# Nanobody substitutions against a bacterial methyltransferase domain

The target is a bacterial methyltransferase type 11 domain-containing protein, and the binder is a 123-residue nanobody. All structures here are computed, and every statement about binding is a prediction from a modelled interface rather than a measurement.

Target sequence: MKDSTSRFSDRVDNYVKYRPSYPEAVLDCLKTHCGLTSESLIADIGSGTGISSQLFLEHHNTVYGVEPNAEMRSAAERLLGTYQNFHSINGTAEETSLPTGKFDIVVAGQAFHWFDQSRARQEFQRILKPGGWGALIWNERRTDTTPFLRAYEALLLEYATDYQDVNHTRITDDDFAHFFAPDSFSKFTFQNEQIFDLPALTGRVLSSSYCPNQGDAGYDEMLHQLNVIFEDHQTAGRVRFEYDTNVYLGQFA

Starting design: QVQLQESGGGLVQAGGSLRLSCAASERLRGFYGMGWFRQAPGREREFLAQINIFNGITYYAESVKDRTTISRDNAKNTVYLEMNNLNADDTGIYFCAAAIGPDGKLRGELVYWGQGTQVTVSS

Here is the predicted structure of the unmutated complex.
């Protein structure tokens, strides 16, 4: 049943390879609405493998990436090891180990649904400077805007049966409003995409947490059907994933 | 290397109860979700229960939800499975699993598995 002769670090690195980054429009949003400059001190909460931290590091910010999982931290350290202004921290959203009142912006990408919201809100408030901002970023893959995306979603529904049964896969604006309450927030939405050839699309599917493992029932048939879907929908050897990148911005009183 | 160690298996009388423990070699808050599966001889591994480590929200397989409880003790780095009213169909190897990715799913490549503990229900 347990099927892995590869190192766990290799699996984490493969996961990073096939996930989308955030669009530069996110930085423009933070510059416009939160006063982001290259001098801004950033806390990236639930930083994972470092994809969101990299966005700010390329903008020359000092970034403290807070991540509780050792393998995810190690991947971020490998990805970002050449940036002198990246600091890898073992902590949680609820207990970051970061100093009080030092950060201009606290960012969390794709991690919000795992937080203990009230404790995380208190911790964000603690580490932010007066007048500092919280930014929650949520990529949502589109599922029905093109024939390819509809076929891909149907594939997942067929082969990833627990995909529908798990409540925590759905996050709404009300969840973010609850997090910022009683303070207000602003929402901004930006387009994002990934372009895949067949090998990259296959890697993206196999990196999914809801994909069957090799040797499980349905694995071979799923990959066969993925190939059929790709051939039916590719243009010049490519298919497109479309995303909405939502940015929820607020200050805490 | 993360290690998950199951305990509390063994022989149980039909109609009885079990309490399994899964001790993690690291803090539970280093994982986003943890859960339990079982495997009867000659069958595929079956999902039983999952818990979100941070907010405590639980999920149960329909077949066992009425008699099963998953819980965690973050201070002891341990997740528990309690199951009541056991019958012969509950015989199998019970596995603990821990998800390290932020989506918290117990499927795919970013999951640690324990070695399993045998539970045998006698009639």
């Amino acid at each position: 049943m347990k099927d892995s002769t590869s190192r766990f670090s290799d699996r984490v690195d493969n996961y990073v390879k096939y996930r989308p980054s955030y669009p530069e429009a996110v930085l423009d949003c933070l510059k416009t609405h939160c006063g982001l400059t290259s001098e801004s001190l950033i806390a990236d909460i639930g930083s994972g493998t470092g994809i969101s931290s990299q966005l700010f590091l390329e903008h020359h910010n000092t970034v403290y990436g807070v991540e509780p999982n050792a393998e995810m931290r190690s991947a971020a350290e490998r990805l970002l090891g050449t940036y002198q202004n990246f600091h890898s921290i073992n902590g949680t959203a609820e207990e970051t180990s970061l100093p009080t009142g030092k950060f201009d912006i606290v960012v969390a990408g794709q991690a919000f649904h795992w937080f203990d919201q009230s404790r995380a809100r208190q911790e964000f408030q603690r580490i932010l400077k007066p007048g500092g901002w919280g930014a929650l970023i949520w990529n949502e893959r589109r599922t029905d805007t093109t024939p390819f995306l509809r076929a891909y979603e149907a594939l997942l529904l067929e082969y990833a049966t627990d995909y529908q049964d798990v409540n925590h896969t759905r996050i709404t604006d009300d969840d973010f409003a609850h997090f910022f309450a009683p303070d207000s927030f602003s929402k901004f939405t930006f387009q994002n995409e990934q372009i895949f050839d067949l090998p990259a699309l296959t890697g993206r599917v196999l990196s999914s947490s809801y994909c069957p493992n090799q040797g499980d029932a349905g694995y071979d048939e799923m990959l066969h059907q993925l190939n059929v879907i790709f051939e039916d929908h590719q243009t010049a050897g490519r298919v497109r994933f479309e995303y909405d990148t939502n940015v929820y911005l607020g200050q805490f009183a | 290397q993360v290690q998950l160690q199951e305990s509390g298996g063994g022989l149980v009388q039909a109609g009885g109860s079990l309490r399994l423990s899964c001790a993690a070699s690291e803090r539970l808050r280093g994982f986003y979700g943890m859960g339990w599966f079982r495997q009867a001889p000659g069958r595929e591994r079956e999902f039983l229960a999952q818990i979100n480590i941070f907010n405590g929200i639980t999920y149960y397989a329909e077949s066992v939800k009425d008699r099963t409880t998953i819980s965690r003790d973050n201070a002891k780095n341990t997740v528990y499975l309690e199951m009541n009213n056991l019958n012969a169909d509950d015989t199998g190897i019970y596995f603990c699993a821990a998800a390290i990715g932020p989506d918290g799913k117990l499927r795919g490549e970013l999951v640690y598995w324990g070695q399993g503990t045998q539970v045998t229900v006698s009639s």

Numbering is sequential along each chain, with no antibody scheme applied.

The starting design engages the target with all three binding loops. Tyr32 in CDR1, Asn52 and Phe54 in CDR2, and Pro102 in CDR3 gather around target Trp114. Further along CDR3, Arg107 and Gly108 pair their backbone with that of target Ser209, while Leu110 and Tyr112 lie against the helical stretch carrying target Phe8, Val12 and Tyr15. Each design is made from and compared with the reference, the best design so far, initially this one.

## 1. p.Tyr32Trp/p.Leu110Ile

Tyr32 hydrogen-bonds to target Glu67 and rests against Trp114, while Leu110 contacts target Arg11, Val12 and Tyr15. The design is predicted to bind far worse and is dropped. No reliable pose emerges. The larger ring or the differently branched isoleucine may fit poorly, but their effects cannot be separated.

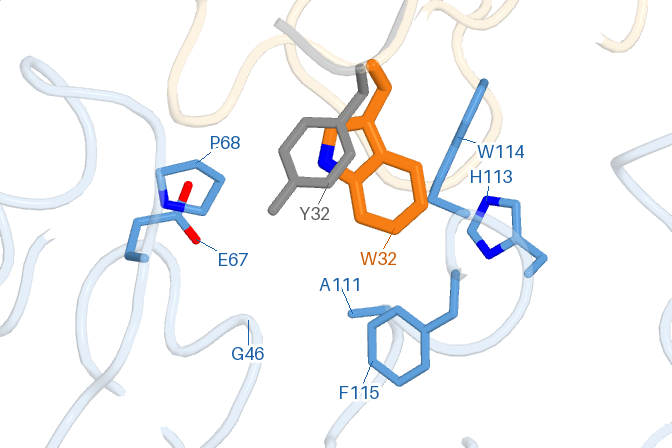
p.Tyr32Trp overlaid on the reference pose near target Glu67 and Trp114, with the old side chain gray, the new one orange and target residues blue. Dashes in these pictures mark polar contacts in a single prediction; a bond that most other predictions lack is treated as absent in the text.

## 2. p.Gly30Leu/p.Phe54Lys/p.Arg107Ile/p.Gly108Asn

The Gly30 backbone hydrogen-bonds to target Asn69, and Phe54 lies against target Thr92 and Trp114. Arg107 forms a salt bridge with target Asp162 and, like Gly108, bonds to the target's Ser209 backbone. This combination is predicted to bind far worse, so the reference stays. Its placement is uncertain, perhaps because all three loops are disturbed at once.

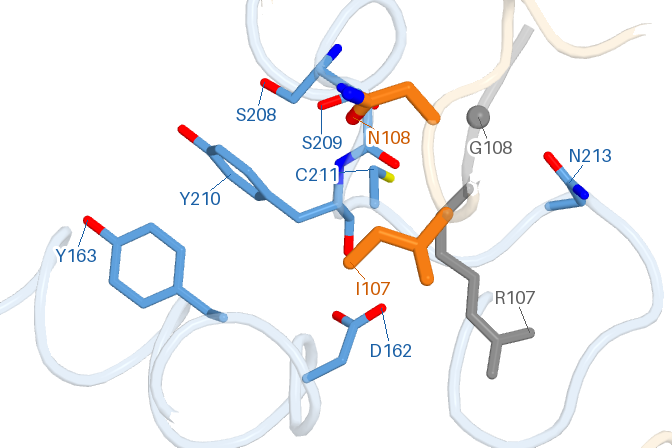
p.Arg107Ile/p.Gly108Asn overlaid on the reference pose beside target Asp162, Ser209 and Tyr210.

## 3. p.Gly30Pro/p.Tyr59Gly

Gly30 has its backbone bond to target Asn69, and Tyr59 in CDR2 leans on target His168. The design is predicted to bind about as well as the reference, which is retained. Pro30 only grazes target Pro68 and Asn69, and Gly59 has no lasting contact. Elsewhere, Leu110 gains target Met72 while Phe54 loses target Trp114. Either the lost contacts matter little or the gains offset them.

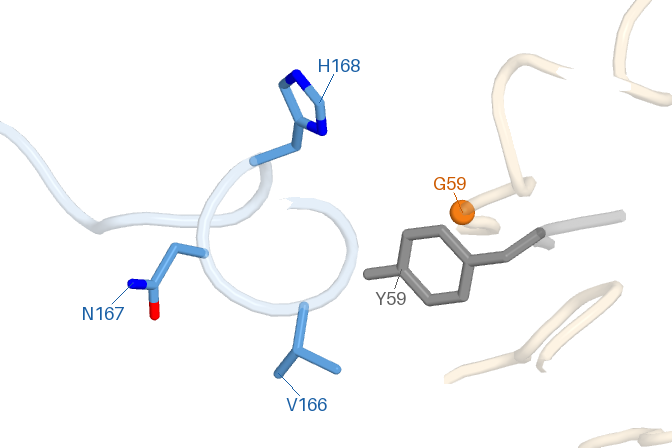
p.Tyr59Gly beside target Val166, Asn167 and His168.

## 4. p.Tyr32Arg

Arginine replaces the CDR1 tyrosine that touches target Glu67 and Trp114. The result is predicted to bind worse and is set aside. Although arginine could in principle pair with the glutamate, no dependable pose supports this. A charge may be unwelcome beside the target's tryptophan.

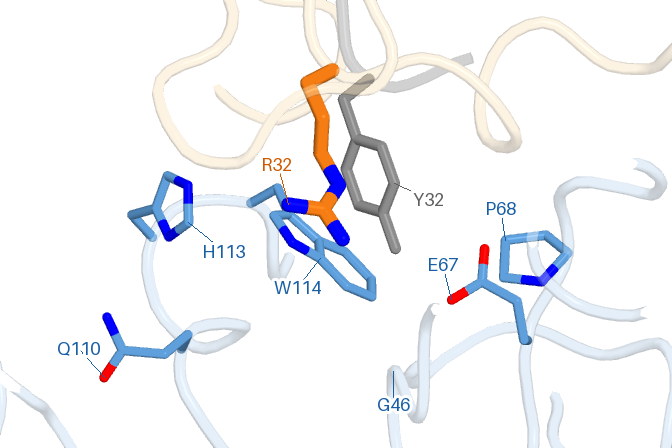
p.Tyr32Arg with target Glu67, His113 and Trp114.

## 5. p.Phe54Gly

This substitution removes the CDR2 ring lying against target Thr92 and Trp114. The design is predicted to bind far better and becomes the reference.

Gly54 only brushes target Trp114 and Asp116, but CDR1 rearranges its contacts. Phe31 now meets target Gly46 and Pro68. Arg29 gains a hydrogen bond to target Asn90, losing both its salt bridge with target Glu94 and its proximity to the like-charged target Arg119. The ring probably kept the neighbouring loops from settling: a side chain can touch the target and still be a liability.

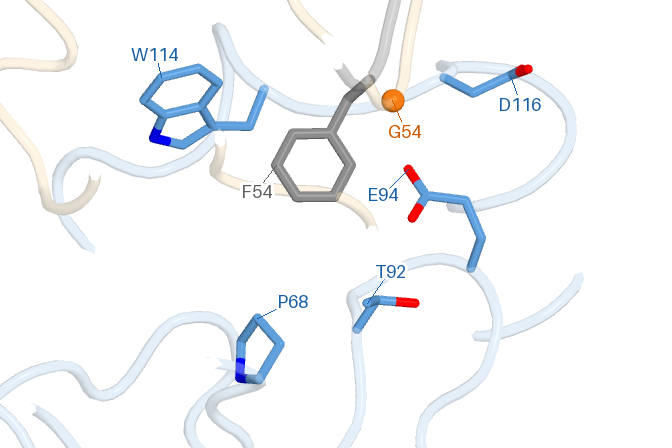
p.Phe54Gly with target Thr92, Trp114 and Asp116.

## 6. p.Gly30Val/p.Tyr32Ile/p.Gly33Ala/p.Lys105Leu

In the new reference, Gly30 skims target Pro68 and Thr92, Tyr32 hydrogen-bonds to target Asn69, and Gly33 scarcely reaches target Trp114. Lys105 in CDR3 contacts target Val166, Asn167, Ser209 and Tyr210. The design is predicted to bind better, and all four substitutions carry forward.

Val30 sits against target Pro68 and Asn69, Ile32 and Ala33 both meet target Trp114, and the Leu105 backbone bonds to target Ser209. Binder Gln50 also reaches the tryptophan, though Phe31 loses its packing. Closer nonpolar cover of the tryptophan is a plausible reason, but no single substitution can be credited.

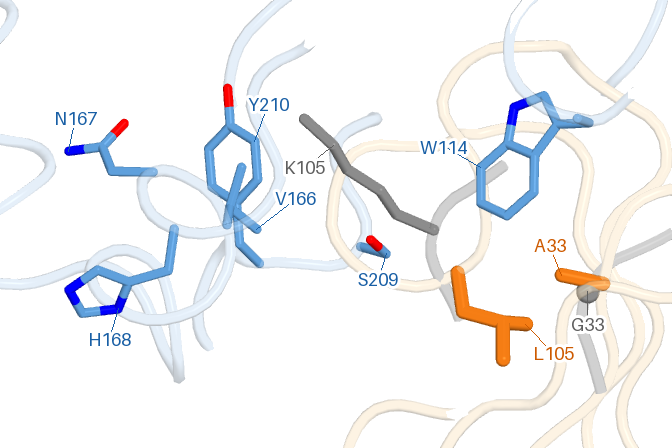
p.Gly33Ala/p.Lys105Leu with target Trp114, Asn167 and Ser209.

## 7. p.Ile32Leu/p.Asn52Gly

Ile32 and Asn52 both rest on target Trp114, from CDR1 and CDR2 respectively. With the pair replaced, the nanobody is predicted to bind better and takes over as the reference.

Leu32 reaches target Ala111 as well as Trp114, while Gly52 hardly touches the tryptophan. Binder Asn55 now packs against that residue and hydrogen-bonds to the backbone of target His113 and Trp114. Trimming position 52 may let CDR2 move in, and leucine's shape may also help.

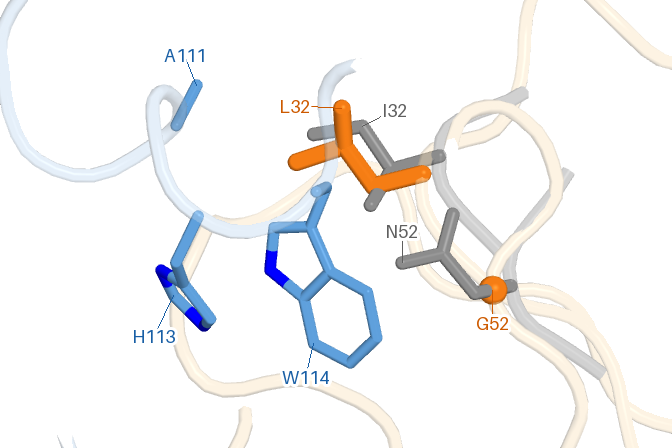
p.Ile32Leu/p.Asn52Gly with target Ala111, His113 and Trp114.

## 8. p.Gly54Tyr

Gly54 makes only glancing contact with target Glu94 and Trp114 through Asp116. With tyrosine here, the design is predicted to bind worse, so glycine stays. Tyr54 presses against target Thr92, Glu94 and Phe115, while Arg29 loses its contact with target Thr92. As with phenylalanine, a ring here seems to compete with CDR1 for room.

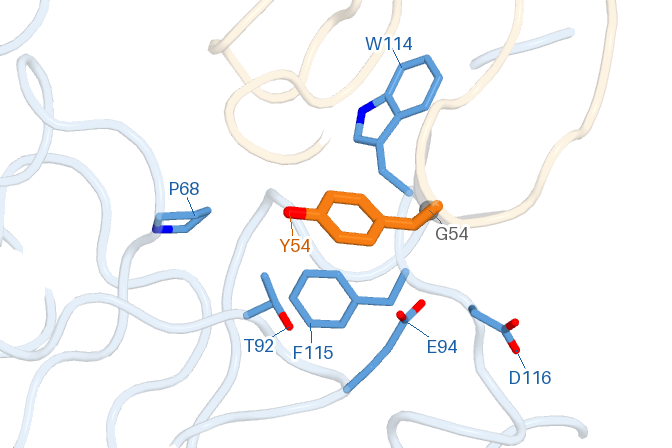
p.Gly54Tyr with target Thr92, Glu94 and Phe115.

## 9. p.Pro102Arg/p.Gly108Tyr

In CDR3, Pro102 touches target Gln110 and bonds through its backbone to target Trp114, while Gly108 hydrogen-bonds to target Ser209. The design is predicted to bind worse and is not kept.

Arg102 adds a salt bridge to target Glu67 and a hydrogen bond to the target's Gly46 backbone. Tyr108 meets target Tyr210, but neither it nor Leu105 bonds to target Ser209 any longer. That loss, or the cost of burying arginine, may outweigh the additions.

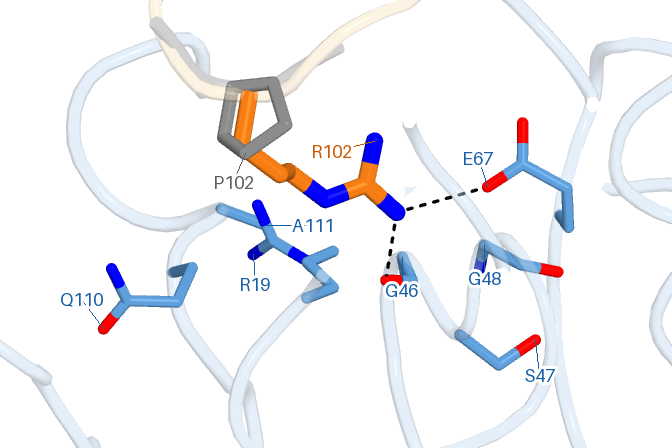
p.Pro102Arg with target Gly46, Glu67 and Gln110.

## 10. p.Arg29Asn/p.Leu32Asp/p.Gln50Ala/p.Tyr59Trp

Arg29 touches target Thr92 and now forms a salt bridge with Glu95. Leu32 and Gln50 flank target Trp114, and Tyr59 meets target His168. The design is predicted to bind far worse, leaving the reference unchanged.

Asn29 lacks the salt bridge and Ala50 loses steady contact. Asp32 and Trp59 touch target Trp114, but Asn55 no longer packs there and Pro102 loses its bond to it. A carboxylate against the aromatic ring is one likely cost among several.

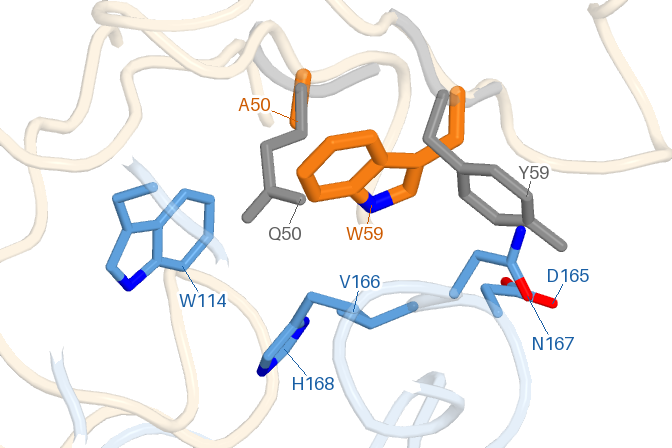
p.Gln50Ala/p.Tyr59Trp with target Trp114 and His168.

## 11. p.Leu32Phe/p.Arg107Trp/p.Glu109Tyr/p.Tyr112Arg

Leu32 contacts target Ala111 and Trp114, and Arg107 lies on target Tyr163. Glu109 forms a salt bridge with target Arg204, while Tyr112 engages target Phe8, Asn69 and Glu71. This design is predicted to bind far worse and is discarded. It cannot be placed reliably, so crowding by the new rings and loss of the salt bridge remain conjectures.

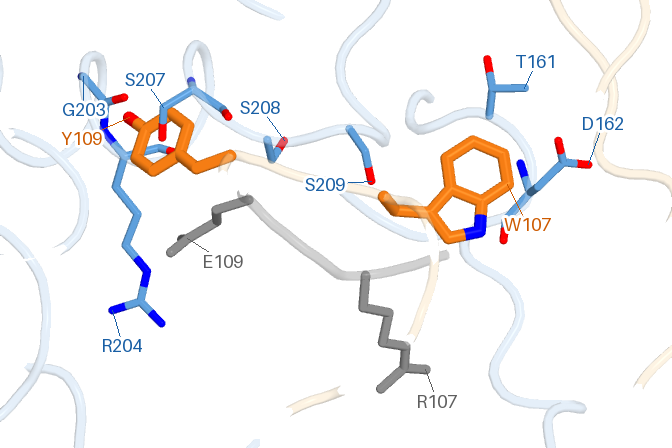
p.Arg107Trp/p.Glu109Tyr overlaid on the reference pose near target Asp162, Arg204 and Ser208.

## 12. p.Tyr112Lys

At the end of CDR3, Tyr112 packs against target Phe8 and Glu71 and hydrogen-bonds to target Asn69 and Glu71. The lysine design is predicted to bind far worse, and tyrosine is retained. No trustworthy pose results. A positive charge near the glutamate apparently cannot replace a ring and hydroxyl that supply both packing and hydrogen bonding.

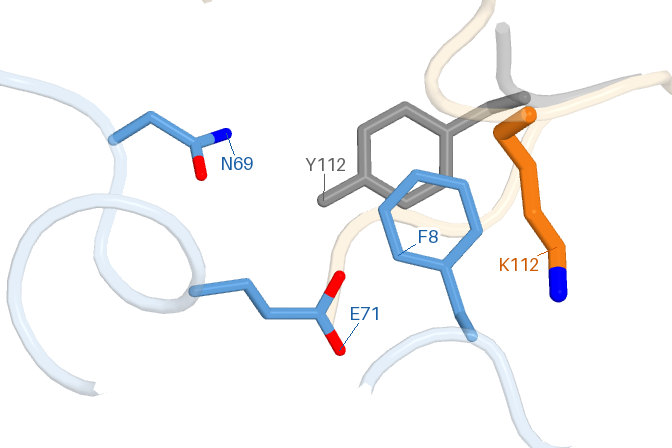
p.Tyr112Lys overlaid on the reference pose with target Phe8, Asn69 and Glu71.

## 13. p.Tyr112Glu

The same tyrosine, beside target Phe8, Asn69 and Glu71, now becomes acidic. The design is predicted to bind far worse and is dropped. The pose shifts, Glu112 finds no stable partner, and the links from Leu105 to target Ser209 and Glu109 to target Arg204 disappear. Since both charges fare badly, losing tyrosine probably matters more than repulsion from target Glu71 alone.

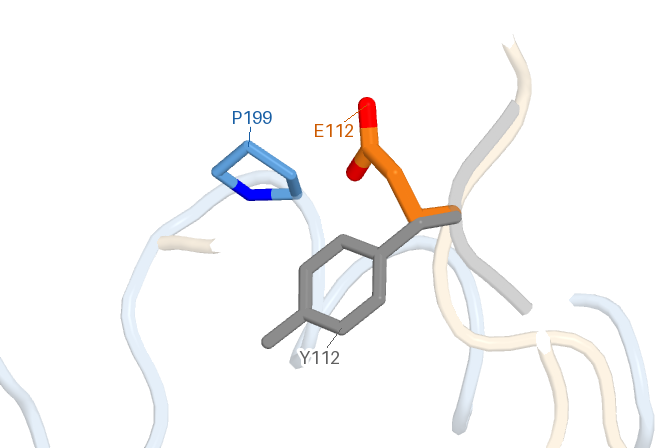
p.Tyr112Glu with the reference binder overlaid on the new pose, showing target Pro199.

## 14. p.Asn55Asp/p.Leu110Phe

Asn55 bonds to the backbone of target His113 and Trp114, and Leu110 nestles among target Val12, Tyr15 and Met72. The design is predicted to bind far worse, so the reference holds. There is no reliable pose to inspect. Aspartate lacks asparagine's side-chain hydrogen-bond donor, and phenylalanine may overfill the leucine's site; either could be responsible.

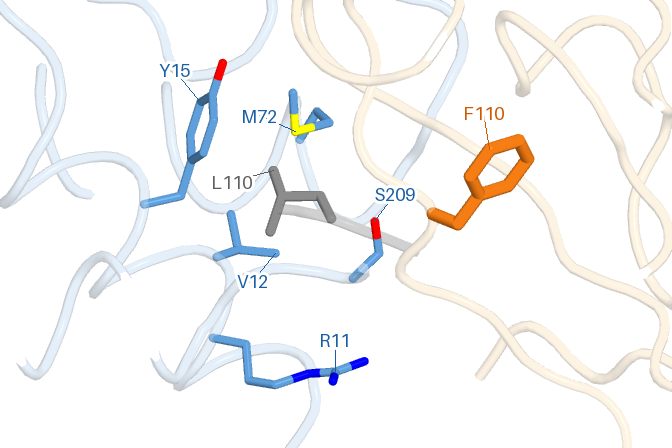
p.Leu110Phe overlaid on the reference pose among target Val12, Tyr15 and Met72.

## 15. p.Arg29Lys/p.Gly54Thr/p.Tyr59Thr/p.Leu110Ala

Arg29 pairs with target Glu95, Gly54 sits lightly by target Glu94 and Trp114, Tyr59 touches target His168, and Leu110 contacts target Val12, Tyr15 and Met72. The combination is predicted to bind far worse and is not carried forward.

Thr54 gains hydrogen bonds to target Glu94 and the backbone of Trp114 and Asp116. However, Lys29 lies near the positive target Arg119, Thr59 has no steady contact, and Ala110 only grazes target Met72. Lost nonpolar packing and charge repulsion plausibly outweigh the new bonds.

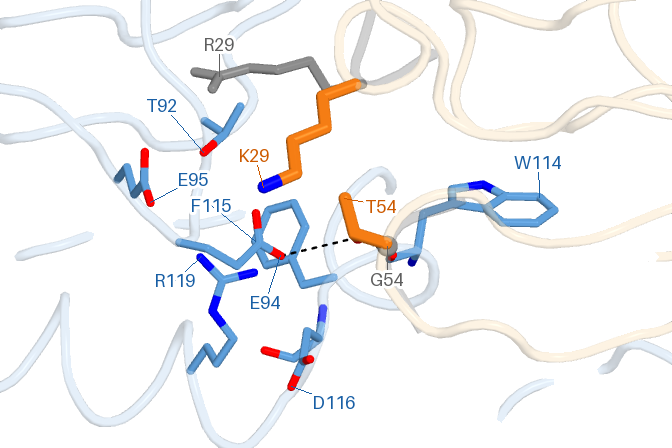
p.Arg29Lys/p.Gly54Thr with target Glu94, Glu95, Asp116 and Arg119.

## The resulting nanobody

Design 7 is the best overall and is predicted to bind far better than the start, with a confidently modelled interface. It carries p.Gly30Val/p.Tyr32Leu/p.Gly33Ala/p.Asn52Gly/p.Phe54Gly/p.Lys105Leu.

Final sequence: QVQLQESGGGLVQAGGSLRLSCAASERLRVFLAMGWFRQAPGREREFLAQIGIGNGITYYAESVKDRTTISRDNAKNTVYLEMNNLNADDTGIYFCAAAIGPDGLLRGELVYWGQGTQVTVSS

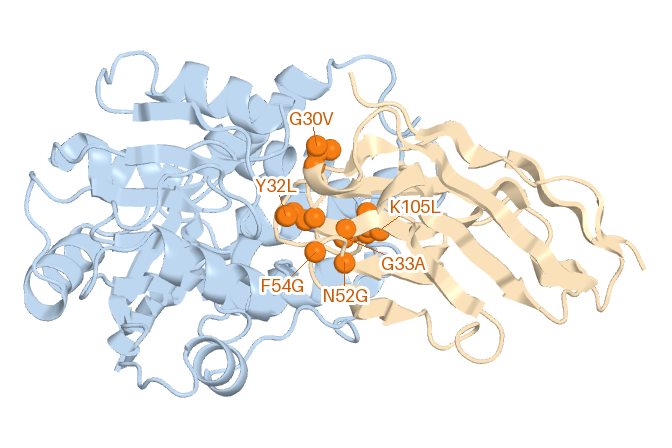
The final complex, with the target pale blue, the binder pale orange and side chains that differ from the start as orange spheres.

## What this target wants

Around target Trp114, the predictions favor modest nonpolar side chains, Leu32 and Ala33, with Val30 nearby and Asn55 bonding to the target backbone. They also favor glycine at binder positions 52 and 54, though only position 54 is tested alone.

In CDR3, they favor Tyr112 against target Phe8, Asn69 and Glu71. With less certainty, because the evidence comes from combined substitutions, they favor Leu110 in the target's Val12, Tyr15 and Met72 patch, Glu109 opposite target Arg204, and Pro102 and Gly108 keeping their backbone bonds to target Trp114 and Ser209.

The predictions argue against a ring at binder position 54, a charge at 32 or 112 and, more tentatively, bulk at 108 or a reshaped side chain at 110.